The starting design is an antibody Fv that sits against a helical face of its target, the transposase of an insertion sequence element. The structures described here are predicted, and every effect comes from comparing computed interfaces rather than from measurement.

Target: MEYKSTRHAKYLCNYHFVWIPKYRRKVLTGEIAEYTKEVLRTIAEELGCEVLALEVMPDHIHLFVNCPPRYAPSYLANYFKGKSARLILKKFPELKKATNGKLWTRSYFVSTSGNISSETIKKYIEEQWVKEGEED

Starting design: VH: QVQLQESGPGLVKPSETLSLTCTVSGGSISSYHWSWIRQPPGKGLEWIGYIDYKGSAEYNPSLKSRVTISVDTSKKQFSLKLSSVTAADTAVYYCAREGVLFQDDAFDIWGQGTMVTVSS VL: QSALTQPASVSGSPGQSITISCTGTSSDVVGLAFLSWYQQHPGKAPKFMIYDVSKRPSGVSNRFSGSKSGNTASLTISGLQAEDEADYYCSSVTDSTTLAFGGGTKLTVL

Predicted complex (target, then binder):
């Protein structure tokens, strides 16, 4: 597929998002992981975004999307995280205890680079773990 | 085709417990949340609470101290008990199904409603 | 007192467009994201009209549309008809586990 005319703007709006469950709980497994994937893909379709890659690991989300240029990355992150949190916590109410009622941490990682190193992702995740511990 | 039908006494004495049952026919109760909603005569709709087929319930904070919602999966029924009723609890009571995914938190199927009067 | 504020009444003439508002108290970006609308004729159960702010269930006329700006959702009815005369309610999540209805809006078709 050629991306040389109308798709140039679409190509320039690629985002890597990474975020984690509250307290970095390893809760995104089994049915919860499968539902999380379904929800995030459905949200992407609603926004007119194309999912380029989606990884749901037990303790983090890695979402790579191409989105319309009208959306700021902070808006996208809040929309994905907020809407998915409501849907997931309502379907799996047992998660409320593990996450103290808030599925995700407040923060997220975003990059416009097409390639993000495993080391960069690991550093982000480890930094959030330390910060969550200090809040307690 | 999924249908909901409310049943129970239409007259309840003050201080007693209002008890209603919603029977689900034509479908599964799994994967859905089931709500009770009420409407006093001439007034607006008020959400009471919901339950899922596993028995996990959430209630309107204003009613939480007096409300219990329960489910009987073998009979495909969910029930409402509202204790210590007063005249203010006189209303049409509806049961409703919440949808799935983006229809979650929306009431896609309603029963016809049943009038409950609280009077001496 | 409702957490979702609707006008008590609105009116319009056949063929016109009218809008019914539903205002929440939340200021976050995703507030009212699960907002739904219901139509209720006298003596009948509410009818499911709009979900997730702007989506129509199967069988609902495209004369009904939903939108949101900030913490205010709107139901717009175009090509107003006599049968649209009814009460209209919004419903949304107001806290993490609490659902609420707006106070309702009586639509009169003149």
């Amino acid at each position: 597929m050629e991306y040389k005319s109308t798709r140039h703007a679409k190509y320039l709006c690629n985002y890597h998002f990474v975020w984690i469950p509250k307290y970095r709980r390893k809760v995104l497994t089994g049915e919860i992981a499968e539902y999380t994937k379904e929800v995030l893909r459905t949200i992407a379709e609603e926004l007119g975004c194309e999912v380029l890659a989606l990884e749901v690991m037990p303790d983090h989300i890695h979402l790579f999307v191409n989105c319309p240029p009208r959306y700021a990355p902070s808006y996208l992150a809040n929309y994905f995280k907020g809407k998915s949190a409501r849907l997931i916590l309502k379907k799996f109410p047992e998660l409320k205890k593990a996450t103290n009622g808030k599925l995700w941490t407040r923060s997220y990682f975003v990059s416009t680079s097409g390639n993000i190193s495993s080391e960069t992702i690991k550093k982000y995740i480890e930094e959030q773990w330390v910060k969550e511990g200090e809040e307690d | 085709q999924v249908q909901l039908q409310e049943s129970g006494p239409g007259l309840v004495k003050p201080s007693e417990t209002l008890s209603l049952t919603c029977t689900v026919s034509g479908g599964s109760i799994s994967s859905y949340h089931w709500s009770w909603i009420r409407q006093p005569p001439g007034k607006g709709l008020e959400w009471i609470g919901y339950i899922d087929y596993k028995g996990s319930a959430e209630y309107n904070p204003s009613l939480k101290s007096r409300v219990t919602i329960s489910v009987d999966t073998s009979k495909k029924q969910f029930s409402l008990k509202l204790s210590s009723v007063t005249a203010a609890d006189t209303a049409v009571y509806y049961c409703a199904r919440e949808g799935v995914l983006f229809q979650d938190d929306a009431f896609d199927i309603w029963g016809q409603g049943t009038m409950v009067t609280v009077s001496s | 007192q409702s957490a979702l504020t609707q006008p008590a009444s609105v009116s319009g003439s056949p063929g016109q467009s009218i809008t019914i508002s539903c205002t929440g108290t939340s200021s976050d970006v995703v507030g009212l994201a699960f907002l739904s609308w219901y139509q209720q004729h006298p003596g009948k159960a509410p009818k499911f009209m709009i979900y997730d702010v702007s989506k129509r269930p199967s069988g609902v006329s495209n004369r009904f549309s939903g939108s949101k700006s900030g913490n205010t959702a709107s139901l717009t009815i175009s090509g107003l008809q006599a049968e649209d005369e009814a009460d209209y309610y919004c419903s949304s999540v107001t806290d993490s586990t609490t659902l609420a209805f707006g106070g309702g809006t009586k639509l009169t078709v003149l």

Binder residues carry H: for the heavy chain or L: for the light chain, numbered sequentially along each. Target residues have no prefix.

The target's Lys90 lies against H:His33 and H:Tyr50 and forms salt bridges with H:Glu98, H:Asp104 and H:Asp105 in CDR-H3. From the same loop, H:Leu101 and H:Phe102 reach the helix bearing Tyr35 and Thr42. The light chain meets Lys83, Arg86 and their neighbours.

True or false: mutating H:tyrosine 50 and H:glutamate 58, both to methionine, would impair recognition of the target?

Result: True, predicted recognition is badly impaired. In CDR-H2, the tyrosine rests against Lys90 and the glutamate pairs with Lys96. With the methionines, the antibody cannot be placed reliably. Methionine offers neither a ring nor a charge, and either loss could be responsible.

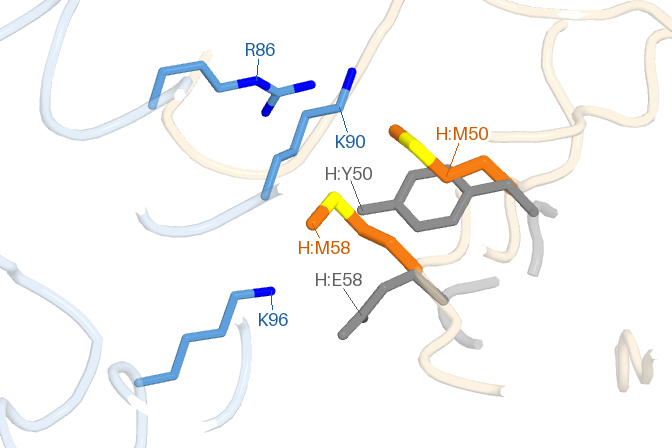
H:tyrosine 50 and H:glutamate 58 to methionine near Arg86, Lys90 and Lys96, with old side chains gray, new ones orange and target residues blue. Only one of the repeated predictions is pictured each time, with dashes for its possible hydrogen bonds; the text goes by what most predictions agree on, which may be fewer bonds.

Does H:lysine 54 to tryptophan make a better or a worse binder?

Result: A far worse one, as modelled. This CDR-H2 lysine has no consistent partner on the target, yet the variant has no dependable binding position. The contacts do not explain why.

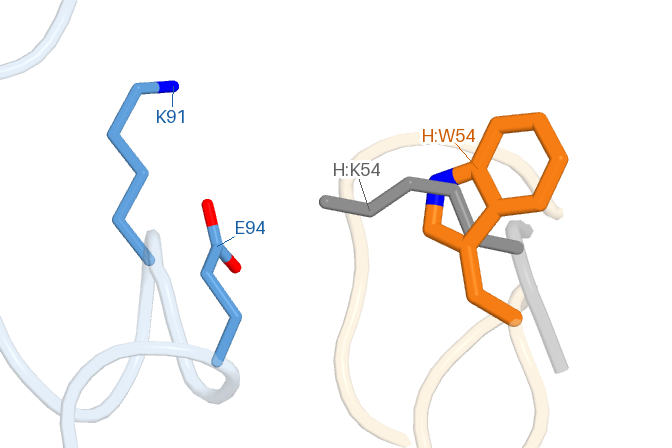
H:lysine 54 to tryptophan, with Lys91 and Glu94.

Is binding lost with H:histidine 33 to glutamine plus H:aspartate 104 to tyrosine?

Result: Yes, predicted binding declines steeply. Both original residues touch Lys90, and the aspartate also meets Leu87. No convincing complex emerges for the variant. The bulky tyrosine may not fit, or the histidine may be missed. The starting design remains the incumbent, the best so far.

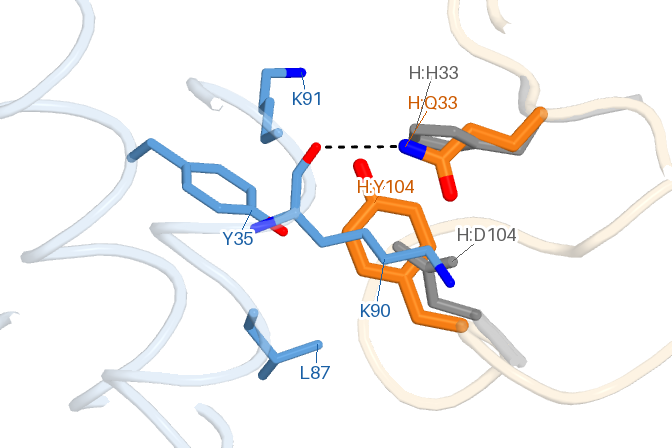
H:histidine 33 to glutamine and H:aspartate 104 to tyrosine, with Tyr35, Leu87, Lys90 and Lys91.

Following H:aspartate 104 to alanine, how does the binder compare with the incumbent?

Result: It is predicted to bind better, and becomes the incumbent. Alanine gives up the salt bridge to Lys90 and only grazes Leu87, while H:Leu101 loses touch with Glu38. Lost contacts hardly explain a gain. Perhaps Lys90 already has enough acidic partners, and removing one eases the crowding of negative charge.

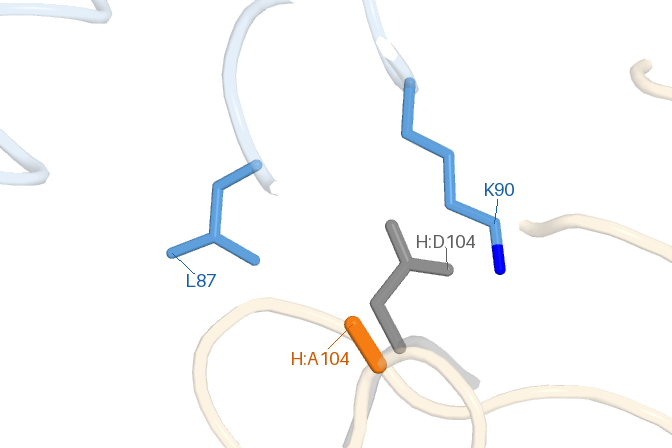
H:aspartate 104 to alanine, with Leu87 and Lys90.

Is H:phenylalanine 102 to glutamate, together with L:valine 29 to glycine, bad news for binding?

Result: No, the prediction is good news, and both mutations carry forward. The phenylalanine spans Thr42, Ile43, Glu46, Lys83 and Leu87, whereas glutamate keeps only Thr42. The CDR-L1 valine touches Asn78 in the incumbent, but glycine has no lasting contact. Meanwhile H:Leu101 settles against Tyr35. Smaller side chains may let the loops seat better, though neither mutation can take the credit alone.

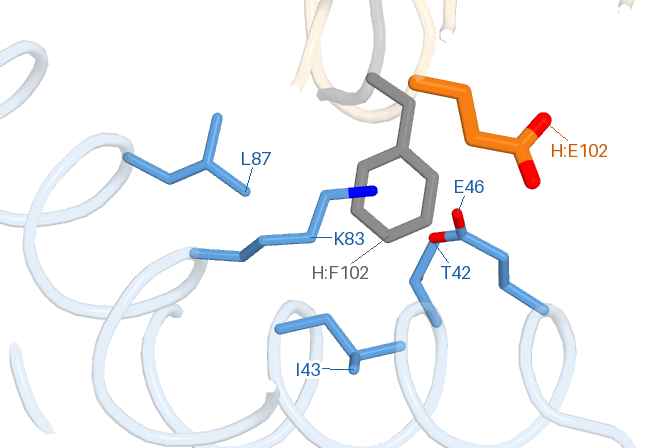
H:phenylalanine 102 to glutamate, with Thr42, Ile43, Glu46, Lys83 and Leu87.

Does the H:alanine 104 to threonine variant bind less well than the incumbent?

Result: Yes, it is expected to bind far less well. Alanine just brushes Leu87, and with threonine the antibody's placement becomes uncertain. Since aspartate is tolerated here, the trouble may be threonine's branching close to the backbone.

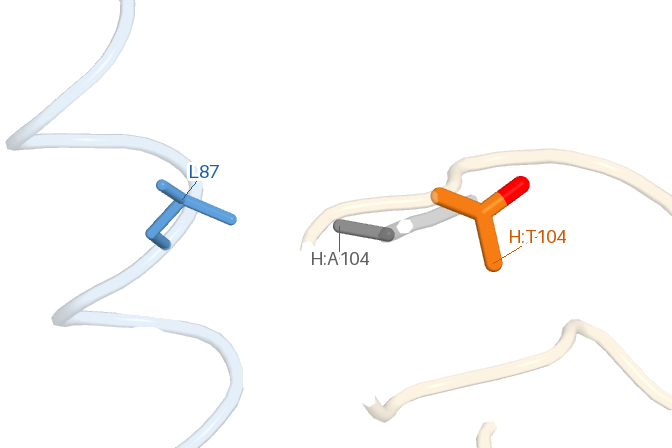
H:alanine 104 to threonine, with Leu87.

True or false: L:aspartate 52 to tyrosine would impair recognition?

Result: True, modelled recognition suffers greatly. This CDR-L2 aspartate forms a salt bridge with Lys83, despite lying near the similarly charged Glu46. Tyrosine yields no trustworthy complex, plausibly because it removes the charge and adds a large ring.

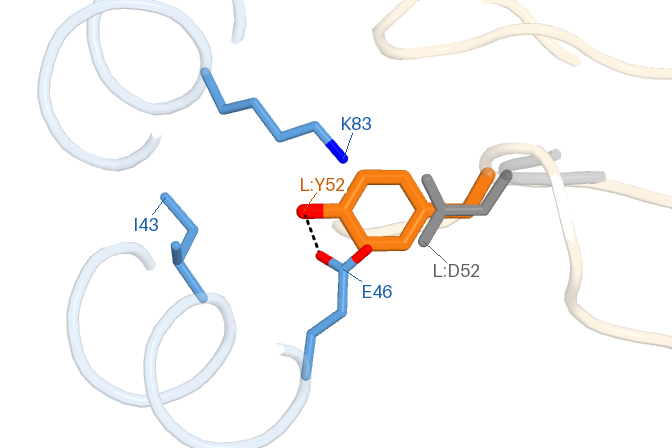
L:aspartate 52 to tyrosine, with Ile43, Glu46 and Lys83.

Would you expect a better or a worse binder from L:lysine 55 to arginine?

Result: Neither; predicted binding stays comparable, and the incumbent stands. Both side chains make only glancing contact from CDR-L2 to Glu46, so exchanging one positive charge for another seems to matter little. H:Glu102 also slips off Thr42.

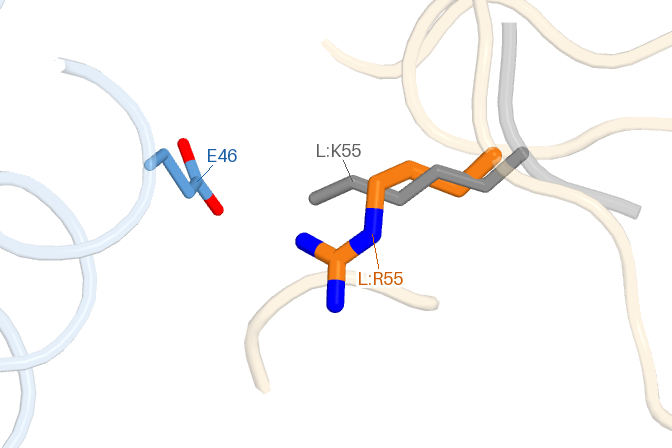
L:lysine 55 to arginine, with Glu46.

Is binding lost with H:serine 56 to aspartate?

Result: No, computed binding is preserved, but the mutation is not kept. Either residue in this CDR-H2 position leans on Pro93, which has no charge to reward an acid. Again H:Glu102 loses Thr42 at no evident cost.

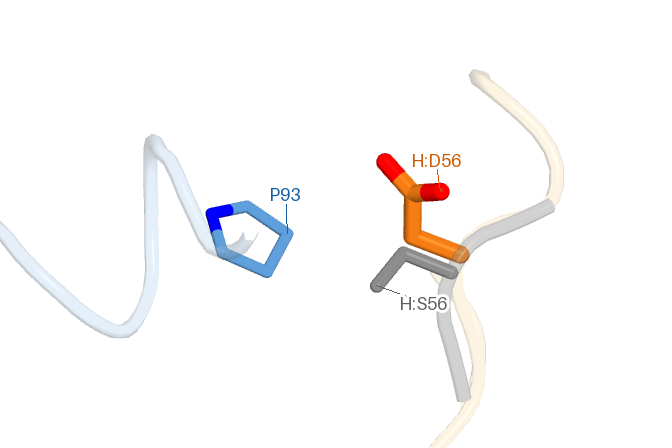
H:serine 56 to aspartate, with Pro93.

After L:aspartate 52 to glutamate, how does binding compare with the incumbent's?

Result: It is predicted to be comparable, so aspartate stays. The longer acid keeps the bridge to Lys83 and remains near Glu46. Other changes seem to cancel out: H:Lys54 pairs with Glu31, and H:Glu98 and H:Val100 press against Lys90, while H:Tyr50 leaves Lys90 and H:Glu102 leaves Thr42.

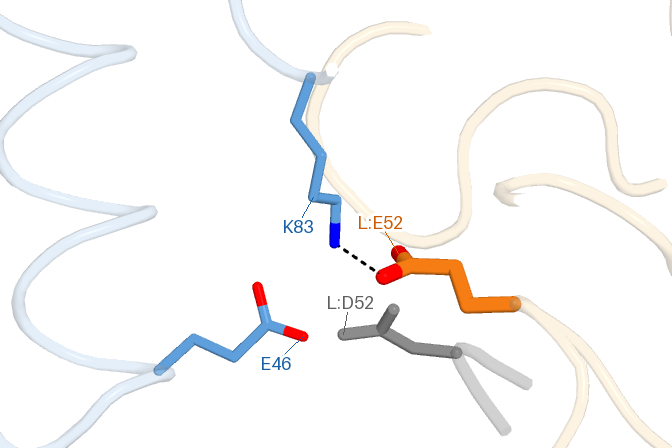
L:aspartate 52 to glutamate, with Glu46 and Lys83.

Is L:aspartate 52 to histidine bad news for binding?

Result: Yes, expected binding is weaker. The salt bridge to Lys83 becomes a hydrogen bond, and a new contact between L:Ala33 and Tyr79 does not make up the difference. Alongside the tyrosine and glutamate variants, this suggests that negative charge is what counts here.

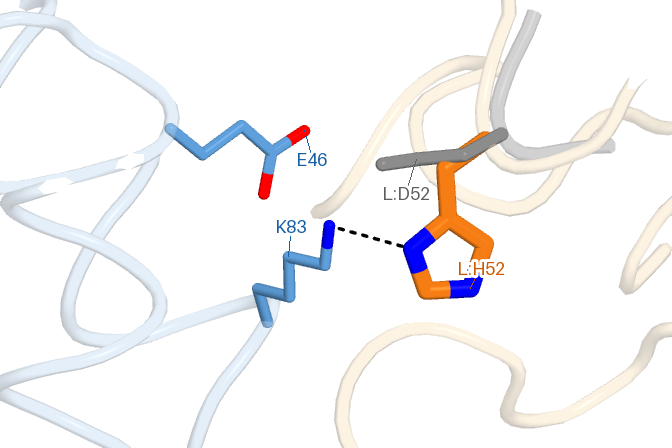
L:aspartate 52 to histidine, with Glu46 and Lys83.

Does the H:glutamate 102 to leucine variant bind less well than the incumbent?

Result: No, it is predicted to bind better, and takes over as incumbent. Leucine keeps the contact with Thr42 and adds Glu46. A neutral side chain can probably lie along the carbon portion of Glu46, where another acid would be repelled.

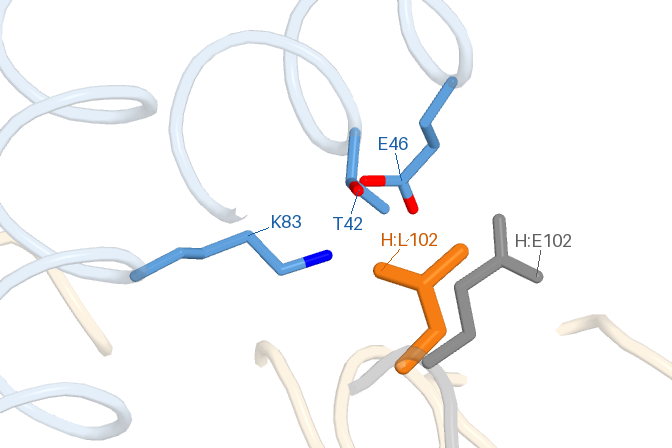
H:glutamate 102 to leucine, with Thr42, Glu46 and Lys83.

True or false: H:leucine 101 to phenylalanine plus L:threonine 97 to valine would impair recognition?

Result: True, predicted recognition falls sharply. Leucine touches just Tyr35, while phenylalanine also reaches Glu38, Val39 and Thr42, and H:Ser56 picks up Pro93. In CDR-L3, threonine and valine both merely skim Arg86. The added contacts do not explain the decline, and either mutation could be the cause.

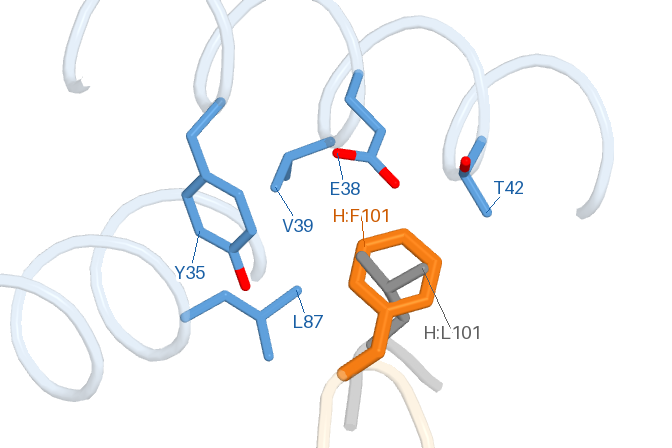
H:leucine 101 to phenylalanine, with Tyr35, Glu38, Val39, Thr42 and Leu87.

Does L:phenylalanine 34 to aspartate turn this into a better or a worse binder?

Result: A much worse binder, by prediction. The CDR-L1 ring lies across Lys83, Arg86 and Leu87, whereas aspartate holds on to nothing. The antibody shifts, pulling H:His33 and H:Tyr50 off Lys90. New backbone hydrogen bonds (H:Ser31 with Lys91, H:Leu101 with Tyr35) and a salt bridge from H:Lys54 to Glu31 do not compensate. Despite its positive charges, this patch appears to need a hydrophobic partner for Leu87 and the long carbon stems of lysine and arginine.

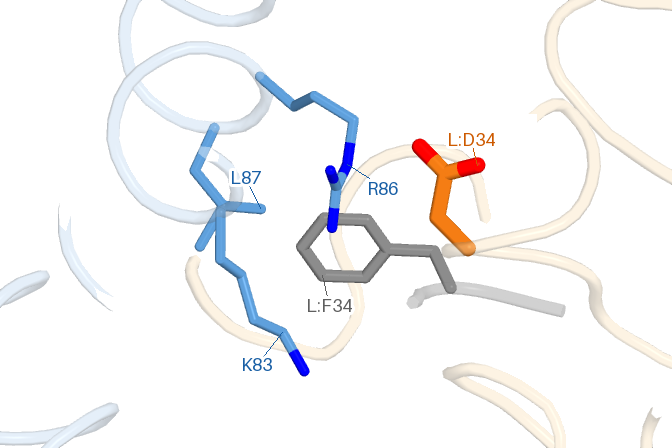
L:phenylalanine 34 to aspartate, with Lys83, Arg86 and Leu87.

The best design overall combines H:aspartate 104 to alanine, L:valine 29 to glycine and H:phenylalanine 102 to leucine, reached by way of glutamate. Its interface is modelled with confidence, and it is predicted to bind far better than the starting design.

Final design: VH: QVQLQESGPGLVKPSETLSLTCTVSGGSISSYHWSWIRQPPGKGLEWIGYIDYKGSAEYNPSLKSRVTISVDTSKKQFSLKLSSVTAADTAVYYCAREGVLLQADAFDIWGQGTMVTVSS VL: QSALTQPASVSGSPGQSITISCTGTSSDGVGLAFLSWYQQHPGKAPKFMIYDVSKRPSGVSNRFSGSKSGNTASLTISGLQAEDEADYYCSSVTDSTTLAFGGGTKLTVL

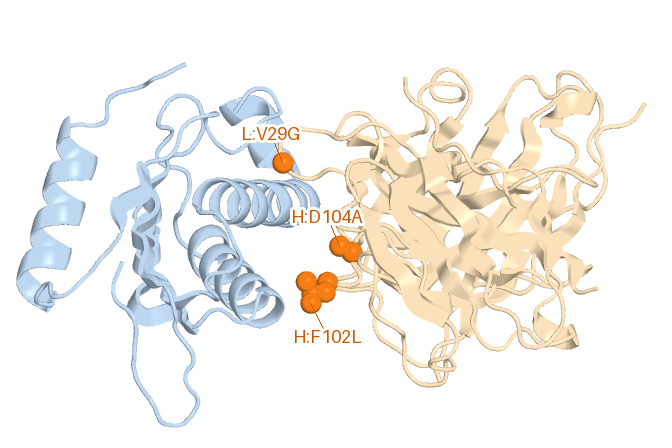
The final complex, with the target pale blue, the binder pale orange and side chains that differ from the start as orange spheres.

What does this target want from a binder? The predictions favor acids and rings around its basic residues. H:Glu98 and H:Asp105 pair with Lys90, which H:His33 and H:Tyr50 flank, the histidine also hydrogen bonding to its backbone. H:Asp105 and L:Val93 meet Arg86, and H:Glu58 pairs with Lys96, though none of these positions is tested alone. The evidence is more direct around Lys83, where the predictions favor aspartate or glutamate at L:52 and keeping the hydrophobic ring of L:Phe34.

In CDR-H3 they favor modest nonpolar side chains: alanine at H:104, leucine at H:102 against Thr42 and Glu46 and, more tentatively, leucine at H:101 against Tyr35. Glycine at L:29 is part of the best design, but its own contribution is unknown. The substitutions to avoid are threonine at H:104, tryptophan at H:54, aspartate at L:34, and tyrosine or histidine at L:52. Extra contacts alone are a poor guide, since a variant can touch more of this target and still be predicted to bind worse.